# Side-chain replacements in a minibinder against GMP synthase

The target was the type-1 glutamine amidotransferase domain of Aspergillus fumigatus GMP synthase.

Target sequence: TILTLDFGSQYTHLITRRLREIGVYSEMLPCTQKLADLPFKPKGIILSGGPYSVYEDGAPHADPAVFELGVPVLGICYGLQEIAYRLGKDNVVAGTAREYGHADLNAQRLDNQGHVDKLFAGLEEHVKVWMSHGDKLVKLPEGFHTIATTANSEYAGIAHETKPVYGIQFHPEVTHTPDGAKLLRNFAVDICGANPN

Starting binder: GRRGRGYSDSFINALGDLGFVYIDGGDEEYLERFFEELYREVPDKEAVDEIYELFQRYVRRVKREPDPMSEEFSNRLFRDLIRDLIDLLL

This is the structural model for those sequences.
């Protein structure tokens, strides 16, 4: 089972739909869900997007246990920013303009060790992605390296150096990111081990 | 906000994403259910009516477009919607 924590994105139900289409069972729960109270053990956790800014009063934040459970984590848009903000409040700022629409992603495919990153396995070096954000990362969070960039988002994809924790600024769950289903399969099946059926 | 309505950037972002979900899948039922909740939760019912009316104009644009999934159309429509929401609510 893949657990999706819903931070309020209008896209979150699409994450569940894409996982179902590849045969992976998932549960969608509110972002306020305490991991200690889960009635199951997830094989991986997805942090959804959301309309909030991580630095604002009242913004939703993930249970810290998400990062202590020992399973892979993927942060999407707001979820990426939550990962980064947790490690440093100055890692995320408001962008100079909202970034909405298609962007050309340079999926570098190499990790900090020069190896192909598992998240982007089988994707082309340059792919089209859908962006919907006003905030962005301006610093690389400690312990992370860059795995993808766009013209307006230097840290459009990041991965932790030693743990299976990933973040992407774009939305893989929408049809306007044509290769998004492959990315989600790479995460759910290859990284998390959530077998189809 | 700029117009004194007090809506946040996060509220604008949520509405913009709602518009994109419609463009991406054309799910009018999801859109209508969202507005049913918005009418219940937002005290300023006049503002909700104006937002709904704006969305209906965009629904009609999508329905008339021969290739609504094209990059050019979807980018322009989404950016126009965000601009119009800002003008309406901020």
């Amino acid at each position: 089972t893949i657990l999706t924590l819903d931070f309020g994105s209008q896209y979150t139900h699409l994450i569940t739909r894409r996982l179902r289409e590849i045969g992976v069972y998932s549960e969608m729960l509110p972002c306020t869900q305490k991991l200690a109270d889960l009635p199951f053990k997830p094989k991986g956790i997805i942090l959804s997007g959301g309309p909030y800014s991580v630095y604002e009063d009242g913004a939703p934040h993930a249970d810290p246990a998400v990062f202590e459970l020992g399973v892979p984590v993927l942060g999407i848009c707001y979820g990426l920013q939550e990962i980064a903000y947790r490690l440093g409040k100055d890692n995320v700022v408001a962008g100079t303009a909202r970034e909405y629409g298609h962007a050309d992603l340079n999926a570098q495919r190499l990790d900090n060790q020069g190896h192909v990153d598992k998240l982007f396995a089988g994707l082309e070096e340059h792919v089209k992605v859908w962006m919907s954000h006003g905030d962005k990362l301006v610093k690389l969070p400690e312990g992370f390296h860059t795995i993808a960039t766009t013209a307006n988002s230097e840290y459009a994809g990041i991965a932790h150096e030693t743990k299976p924790v990933y973040g992407i600024q774009f939305h893989p769950e929408v049809t306007h990111t044509p290769d998004g289903a492959k990315l989600l399969r790479n995460f759910a099946v290859d990284i998390c081990g959530a077998n189809p059926n | 906000g700029r117009r004194g309505r007090g809506y946040s950037d996060s509220f604008i972002n949520a509405l913009g994403d709602l518009g994109f979900v419609y463009i991406d899948g054309g799910d009018e039922e999801y859109l209508e259910r969202f507005f049913e909740e918005l009418y219940r939760e937002v005290p300023d019912k006049e503002a909700v009516d104006e937002i709904y009316e704006l969305f209906q104009r965009y629904v009609r644009r999508v329905k008339r477009e021969p290739d609504p999934m094209s990059e050019e159309f979807s980018n322009r429509l989404f950016r126009d919607l965000i601009r119009d929401l800002i003008d309406l609510l901020l």

All structures and binding effects described here were computed, not measured.

## Round 1: V21H/M69N

Note on V21H/M69N: predicted binding fell sharply. Binder V21 had rested against target Q10 and Y11, and binder M69 against target H176. Both replacements made a nonpolar contact residue polar, but the variant had no reliable placement to show which mattered. The starting binder remained the parent sequence.

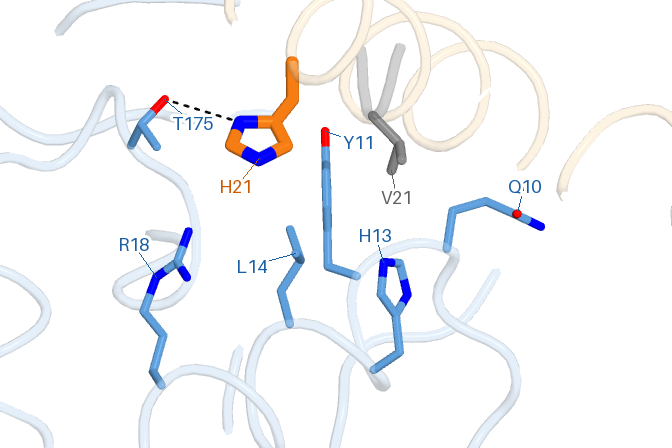
V21H near target Q10, Y11 and L14, with the old side chain gray, the new one orange and target residues blue. Each close-up shows one of several predicted models, with close polar atoms joined by dashes; a bond that most other predictions lack is treated as absent in the text.

## Round 2: D9N/I82V

Following D9N/I82V, the binder was predicted to hold about as tightly as the parent sequence, which was kept. Neutral N9 gave up the salt bridge to target R98, while the shorter V82 still reached target Y100. That salt bridge appeared dispensable.

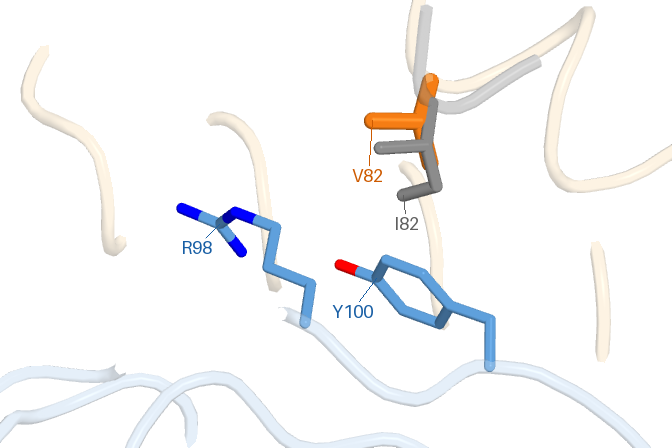
I82V beside target R98 and Y100.

## Round 3: Y30F/N75D

With Y30F/N75D introduced, we saw steady predicted binding, and neither replacement was adopted. Lacking the hydroxyl, binder F30 lost a hydrogen bond to target Q10 but still leaned on H13. Binder D75 preserved the hydrogen bonds to target H102.

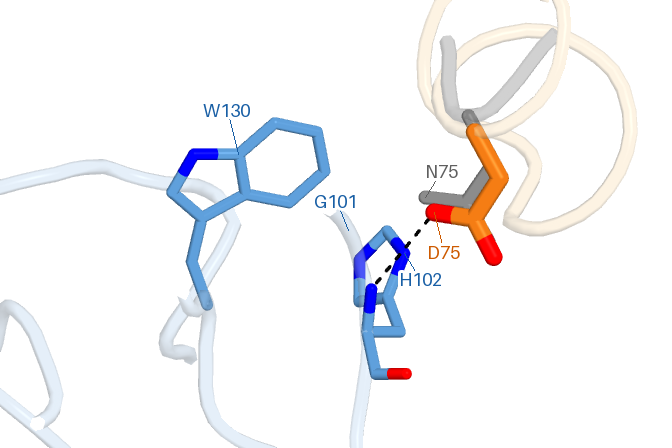
N75D with target G101, H102 and W130.

## Round 4: D17I/L18I

Summary for D17I/L18I: a large predicted setback, not carried forward. Binder D17 had hydrogen-bonded to target Y11 and S132, whereas binder L18 only grazed target Q10. The new complex was uncertain, but isoleucine's side chain cannot form those bonds, making position 17 the likelier cause.

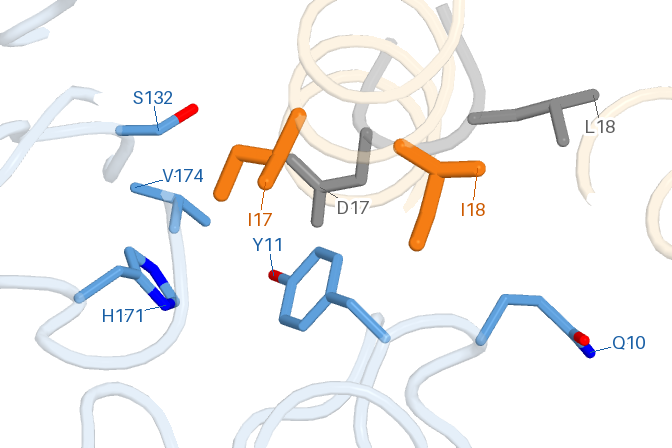
D17I/L18I near target Q10, Y11 and S132.

## Round 5: I82T/I86D

Note on I82T/I86D: modelled binding stayed put, as did the parent sequence. Binder T82 still met target Y100. Binder D86 gained a salt bridge to target R98 while binder D9 lost its own, so the charge pairing may simply have changed hands.

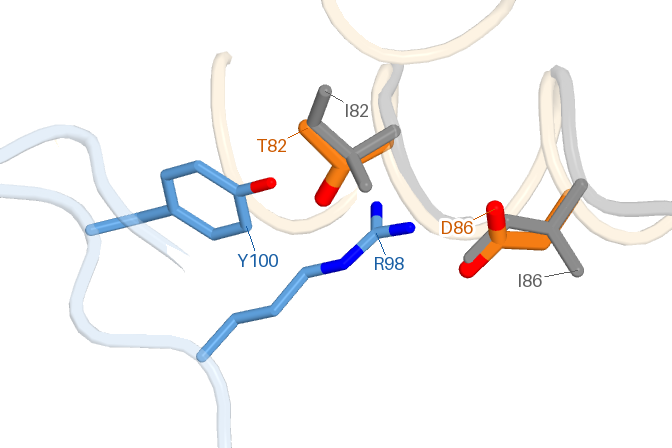
I82T/I86D beside target R98 and Y100.

## Round 6: F78M/D80E

Following F78M/D80E, expected affinity was about the same, and the parent sequence stood. Methionine lay against target Y100 and W130 as phenylalanine had, suggesting that a flexible hydrophobic chain could stand in for the ring. Binder position 80 made no lasting target contact either way.

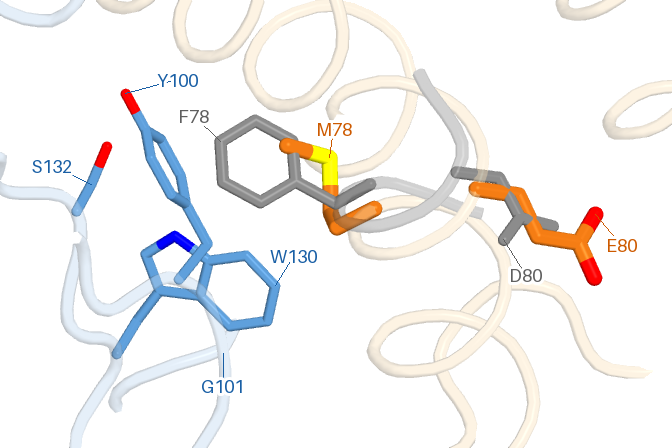
F78M/D80E with target Y100 and W130.

## Round 7: N75S/R79F

When N75S/R79F went in, computed binding held level, and the pair was set aside. Binder position 75 lost its hydrogen bonds to target H102, and binder position 79 its bond to the backbone of target Y100. These links from helix 4 apparently contributed little overall.

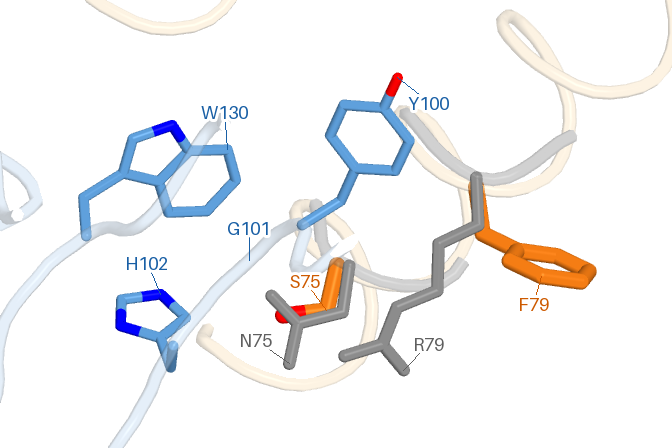
N75S/R79F near target Y100, G101 and H102.

## Round 8: S10M/F20I

Summary for S10M/F20I: a predicted setback, so both were dropped. Binder M10 gained packing against target P51 and Y52. However, binder F20 had spanned target Y11, W130, V174 and H176, and isoleucine reached only W130 and H176. Losing the broad ring plausibly hurt, although M10's bulk could also have contributed.

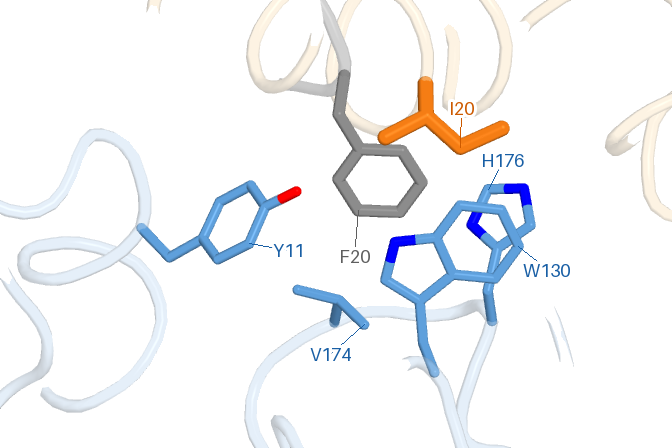
F20I among target Y11, W130, V174 and H176.

## Round 9: D17M/E71S

Note on D17M/E71S: predicted binding went down, and the parent sequence stayed. The binder lost the carboxylate that bonded to target Y11 and S132, along with the one paired with target K128. No dependable bound arrangement emerged, and either loss could have mattered.

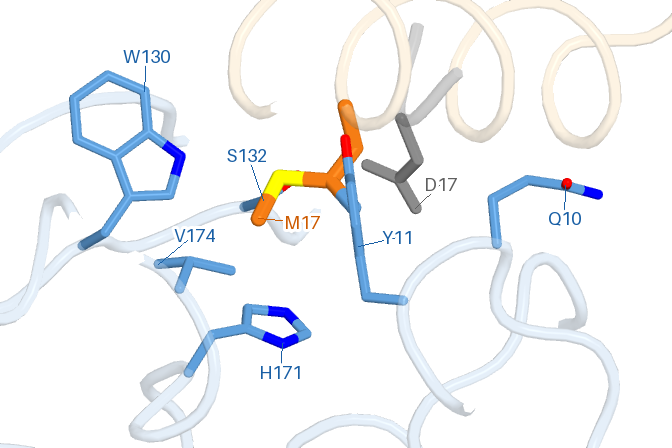
D17M near target Q10, Y11 and S132.

## Round 10: D17V/F78M

Following D17V/F78M, the binder was predicted to bind far less tightly, could not be placed reliably, and was discarded. Since F78M had been tolerated in round 6, suspicion fell on valine, another nonpolar side chain unable to accept hydrogen bonds from target Y11 and S132.

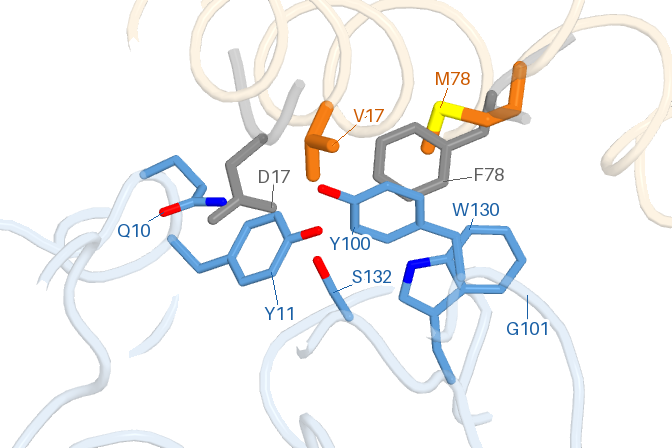
D17V/F78M with target Y11, Y100, W130 and S132.

## Round 11: A14V/D24N

With A14V/D24N, we saw much looser predicted binding, and neither was kept. Binder A14 had touched target P51, while binder D24 had hydrogen-bonded to target T175, including its backbone, and H176. Asparagine removes the charge and swaps an acceptor for a donor, which might have upset that network. The uncertain model left valine's role open.

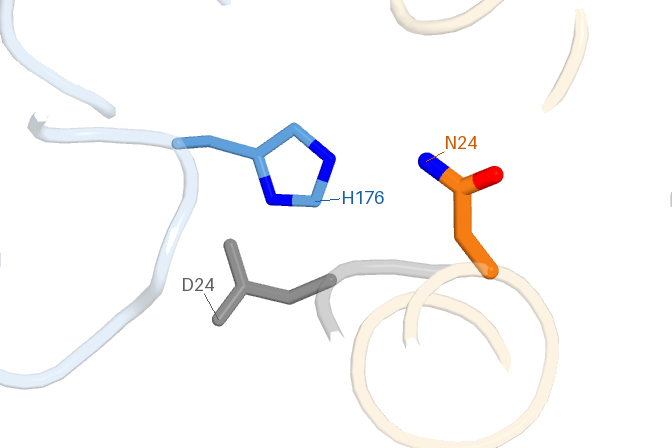
D24N near target H176, with the old binder laid onto the new pose.

## Round 12: D24T/S74F

Summary for D24T/S74F: a major computed setback, leaving the parent sequence unchanged. Threonine removed the carboxylate facing target T175 and H176. Phenylalanine replaced a small serine that had sat against target W130 and bonded to H176. Lost bonds or crowding were both plausible, but there was no trustworthy geometry to check.

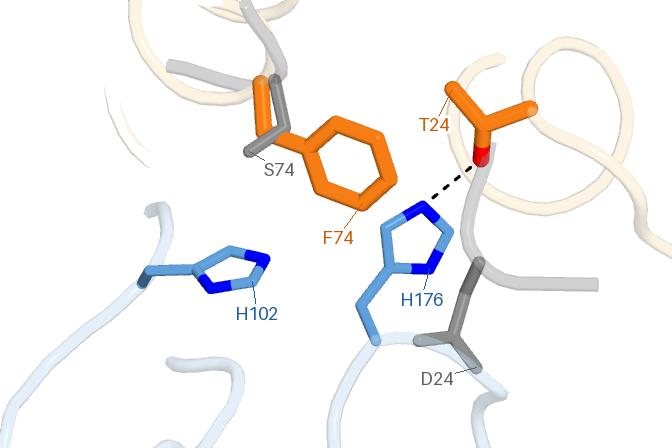
D24T/S74F near target H102 and H176, with the old binder superimposed on the new pose.

## Round 13: N13E/L18N

Note on N13E/L18N: expected binding dropped steeply, and the pair was rejected. Binder N13 had contacted target P51 and bonded to Y100, while binder L18 hardly reached target Q10. Those N13 contacts had vanished harmlessly in round 2, so their loss alone did not explain this poorly defined complex.

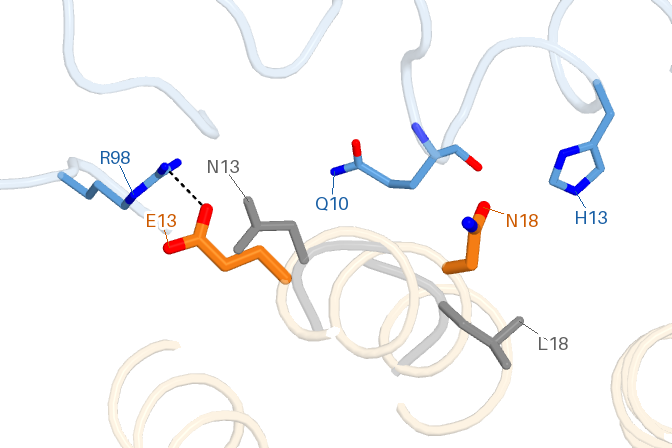
N13E/L18N near target Q10, H13 and R98, with the old binder overlaid on the new pose.

## Round 14: S10A/F78M

Following S10A/F78M, the binder was predicted to bind more tightly and became the parent sequence. Binder A10 settled against target P51 and Y52, which serine had only brushed, and binder M78 maintained contact with target Y100 and W130. Given round 6, alanine seemed the likelier contributor: it favors helices, and its methyl group suits nonpolar ring surfaces.

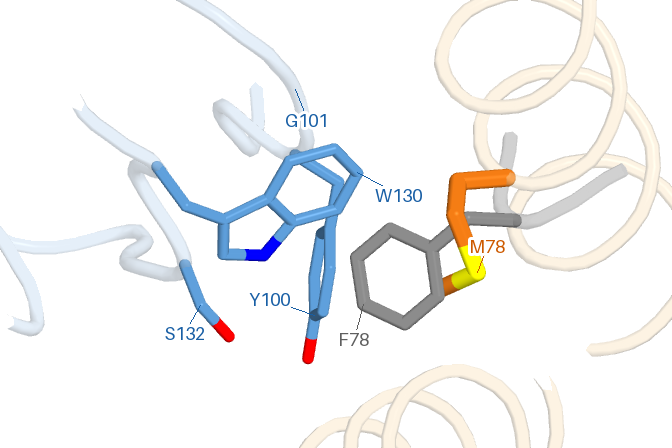
F78M beside target Y100 and W130.

## Round 15: A14M/L18A

On introducing A14M/L18A, we saw much tighter predicted binding, and both joined the parent sequence. Binder A14 had only skimmed target Q10 and P51, whereas the longer methionine packed against Q10. Binder position 18 stayed marginal to the interface. One helical turn from M14, its smaller side chain may have made room, though the effects were not separated.

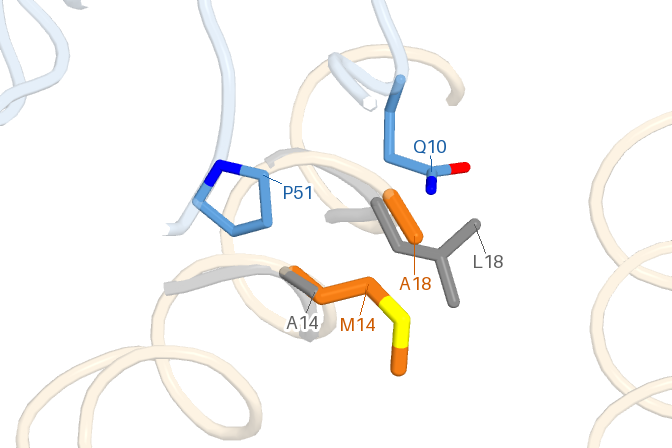
A14M/L18A with target Q10 and P51.

## Round 16: A18L/I82M

Summary for A18L/I82M: a large predicted setback, so A18 and I82 stayed. Direct contacts explained little, as binder L18 still just grazed target Q10 and binder M82 still met target Y100. Elsewhere, binder N13 lost its hold on target P51. Leucine may have crowded binder M14, but methionine at 82 could also have fitted worse than the smaller residues tolerated there.

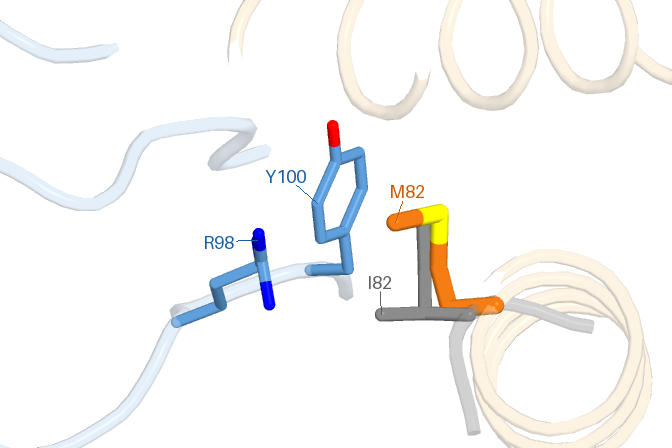
I82M beside target R98 and Y100.

## Round 17: I23L/G25T

Note on I23L/G25T: modelled binding went up, and both entered the parent sequence. Binder L23 rested on target H176, which isoleucine had scarcely reached, while binder T25 lightly touched target L14 and R17. Closer packing or a steadier helix without glycine could have accounted for the gain.

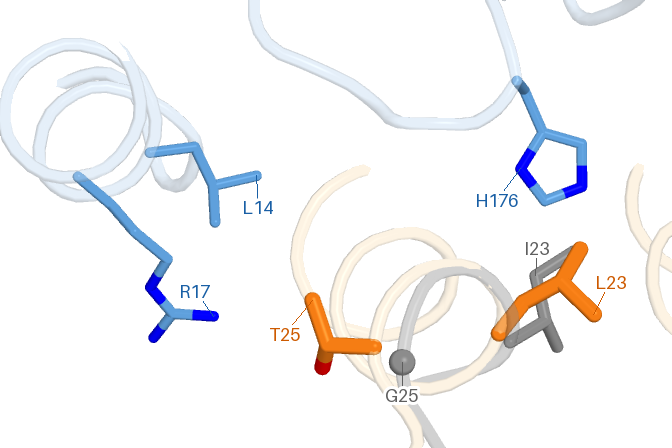
I23L/G25T near target L14, R17 and H176.

## Round 18: F20W/E71S

Following F20W/E71S, the binder was expected to hold far less tightly and was not kept. Binder W20 contacted the same target residues as phenylalanine, but binder D9, I12 and N13 lost contacts with target R98 or Y100, hinting that the larger ring shifted helix 1. Binder S71 bonded to target H102 but lacked the salt bridge to K128, another possible cause.

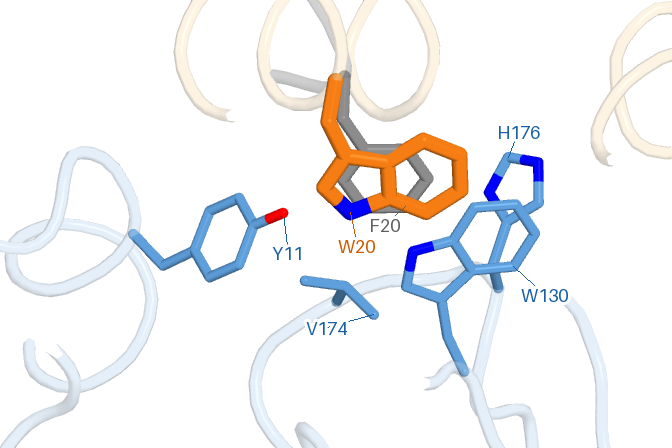
F20W among target Y11, W130, V174 and H176.

## What the predictions favored

The best design came from round 17. It carried S10A/A14M/L18A/I23L/G25T/F78M, had a confidently modelled interface, and was predicted to bind far better than the start.

Final binder: GRRGRGYSDAFINMLGDAGFVYLDTGDEEYLERFFEELYREVPDKEAVDEIYELFQRYVRRVKREPDPMSEEFSNRLMRDLIRDLIDLLL

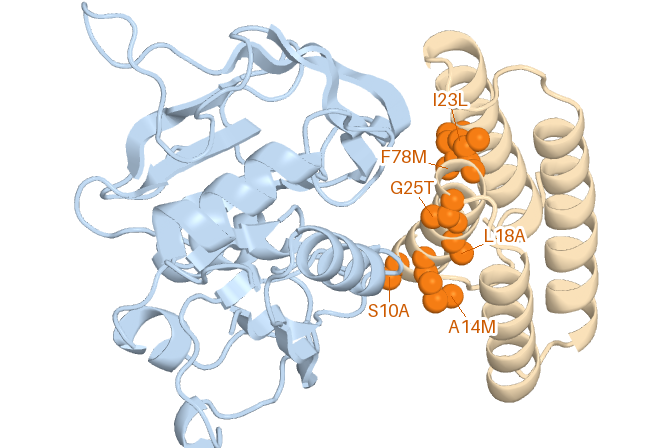
The final complex, with the target pale blue, the binder pale orange and side chains differing from the start as orange spheres.

Binder helix 1 appeared to carry the interface. The predictions favored aspartate at 17, bonding to target Y11 and Y100 in the final model, and at 24, bonding to target T175 and H176. Between them, they favored phenylalanine at 20 against target Y11, W130, V174 and H176, with nonpolar valine at 21. The gains came with small alanines at 10 and 18, methionine at 14 reaching target Q10, leucine at 23 and threonine at 25. Because replacements came in pairs, these individual preferences remained inferences.

Binder helix 4 was more forgiving, accepting phenylalanine or methionine at 78, a compact branched residue at 82, and changes at 75 and 79. The predictions argued against nonpolar residues at binder position 17, losing the carboxylate at 24, and shrinking or enlarging F20. More tentatively, they discouraged glutamate at 13, leucine at 18 beside M14, bulk at 74, and giving up binder E71's salt bridge to target K128.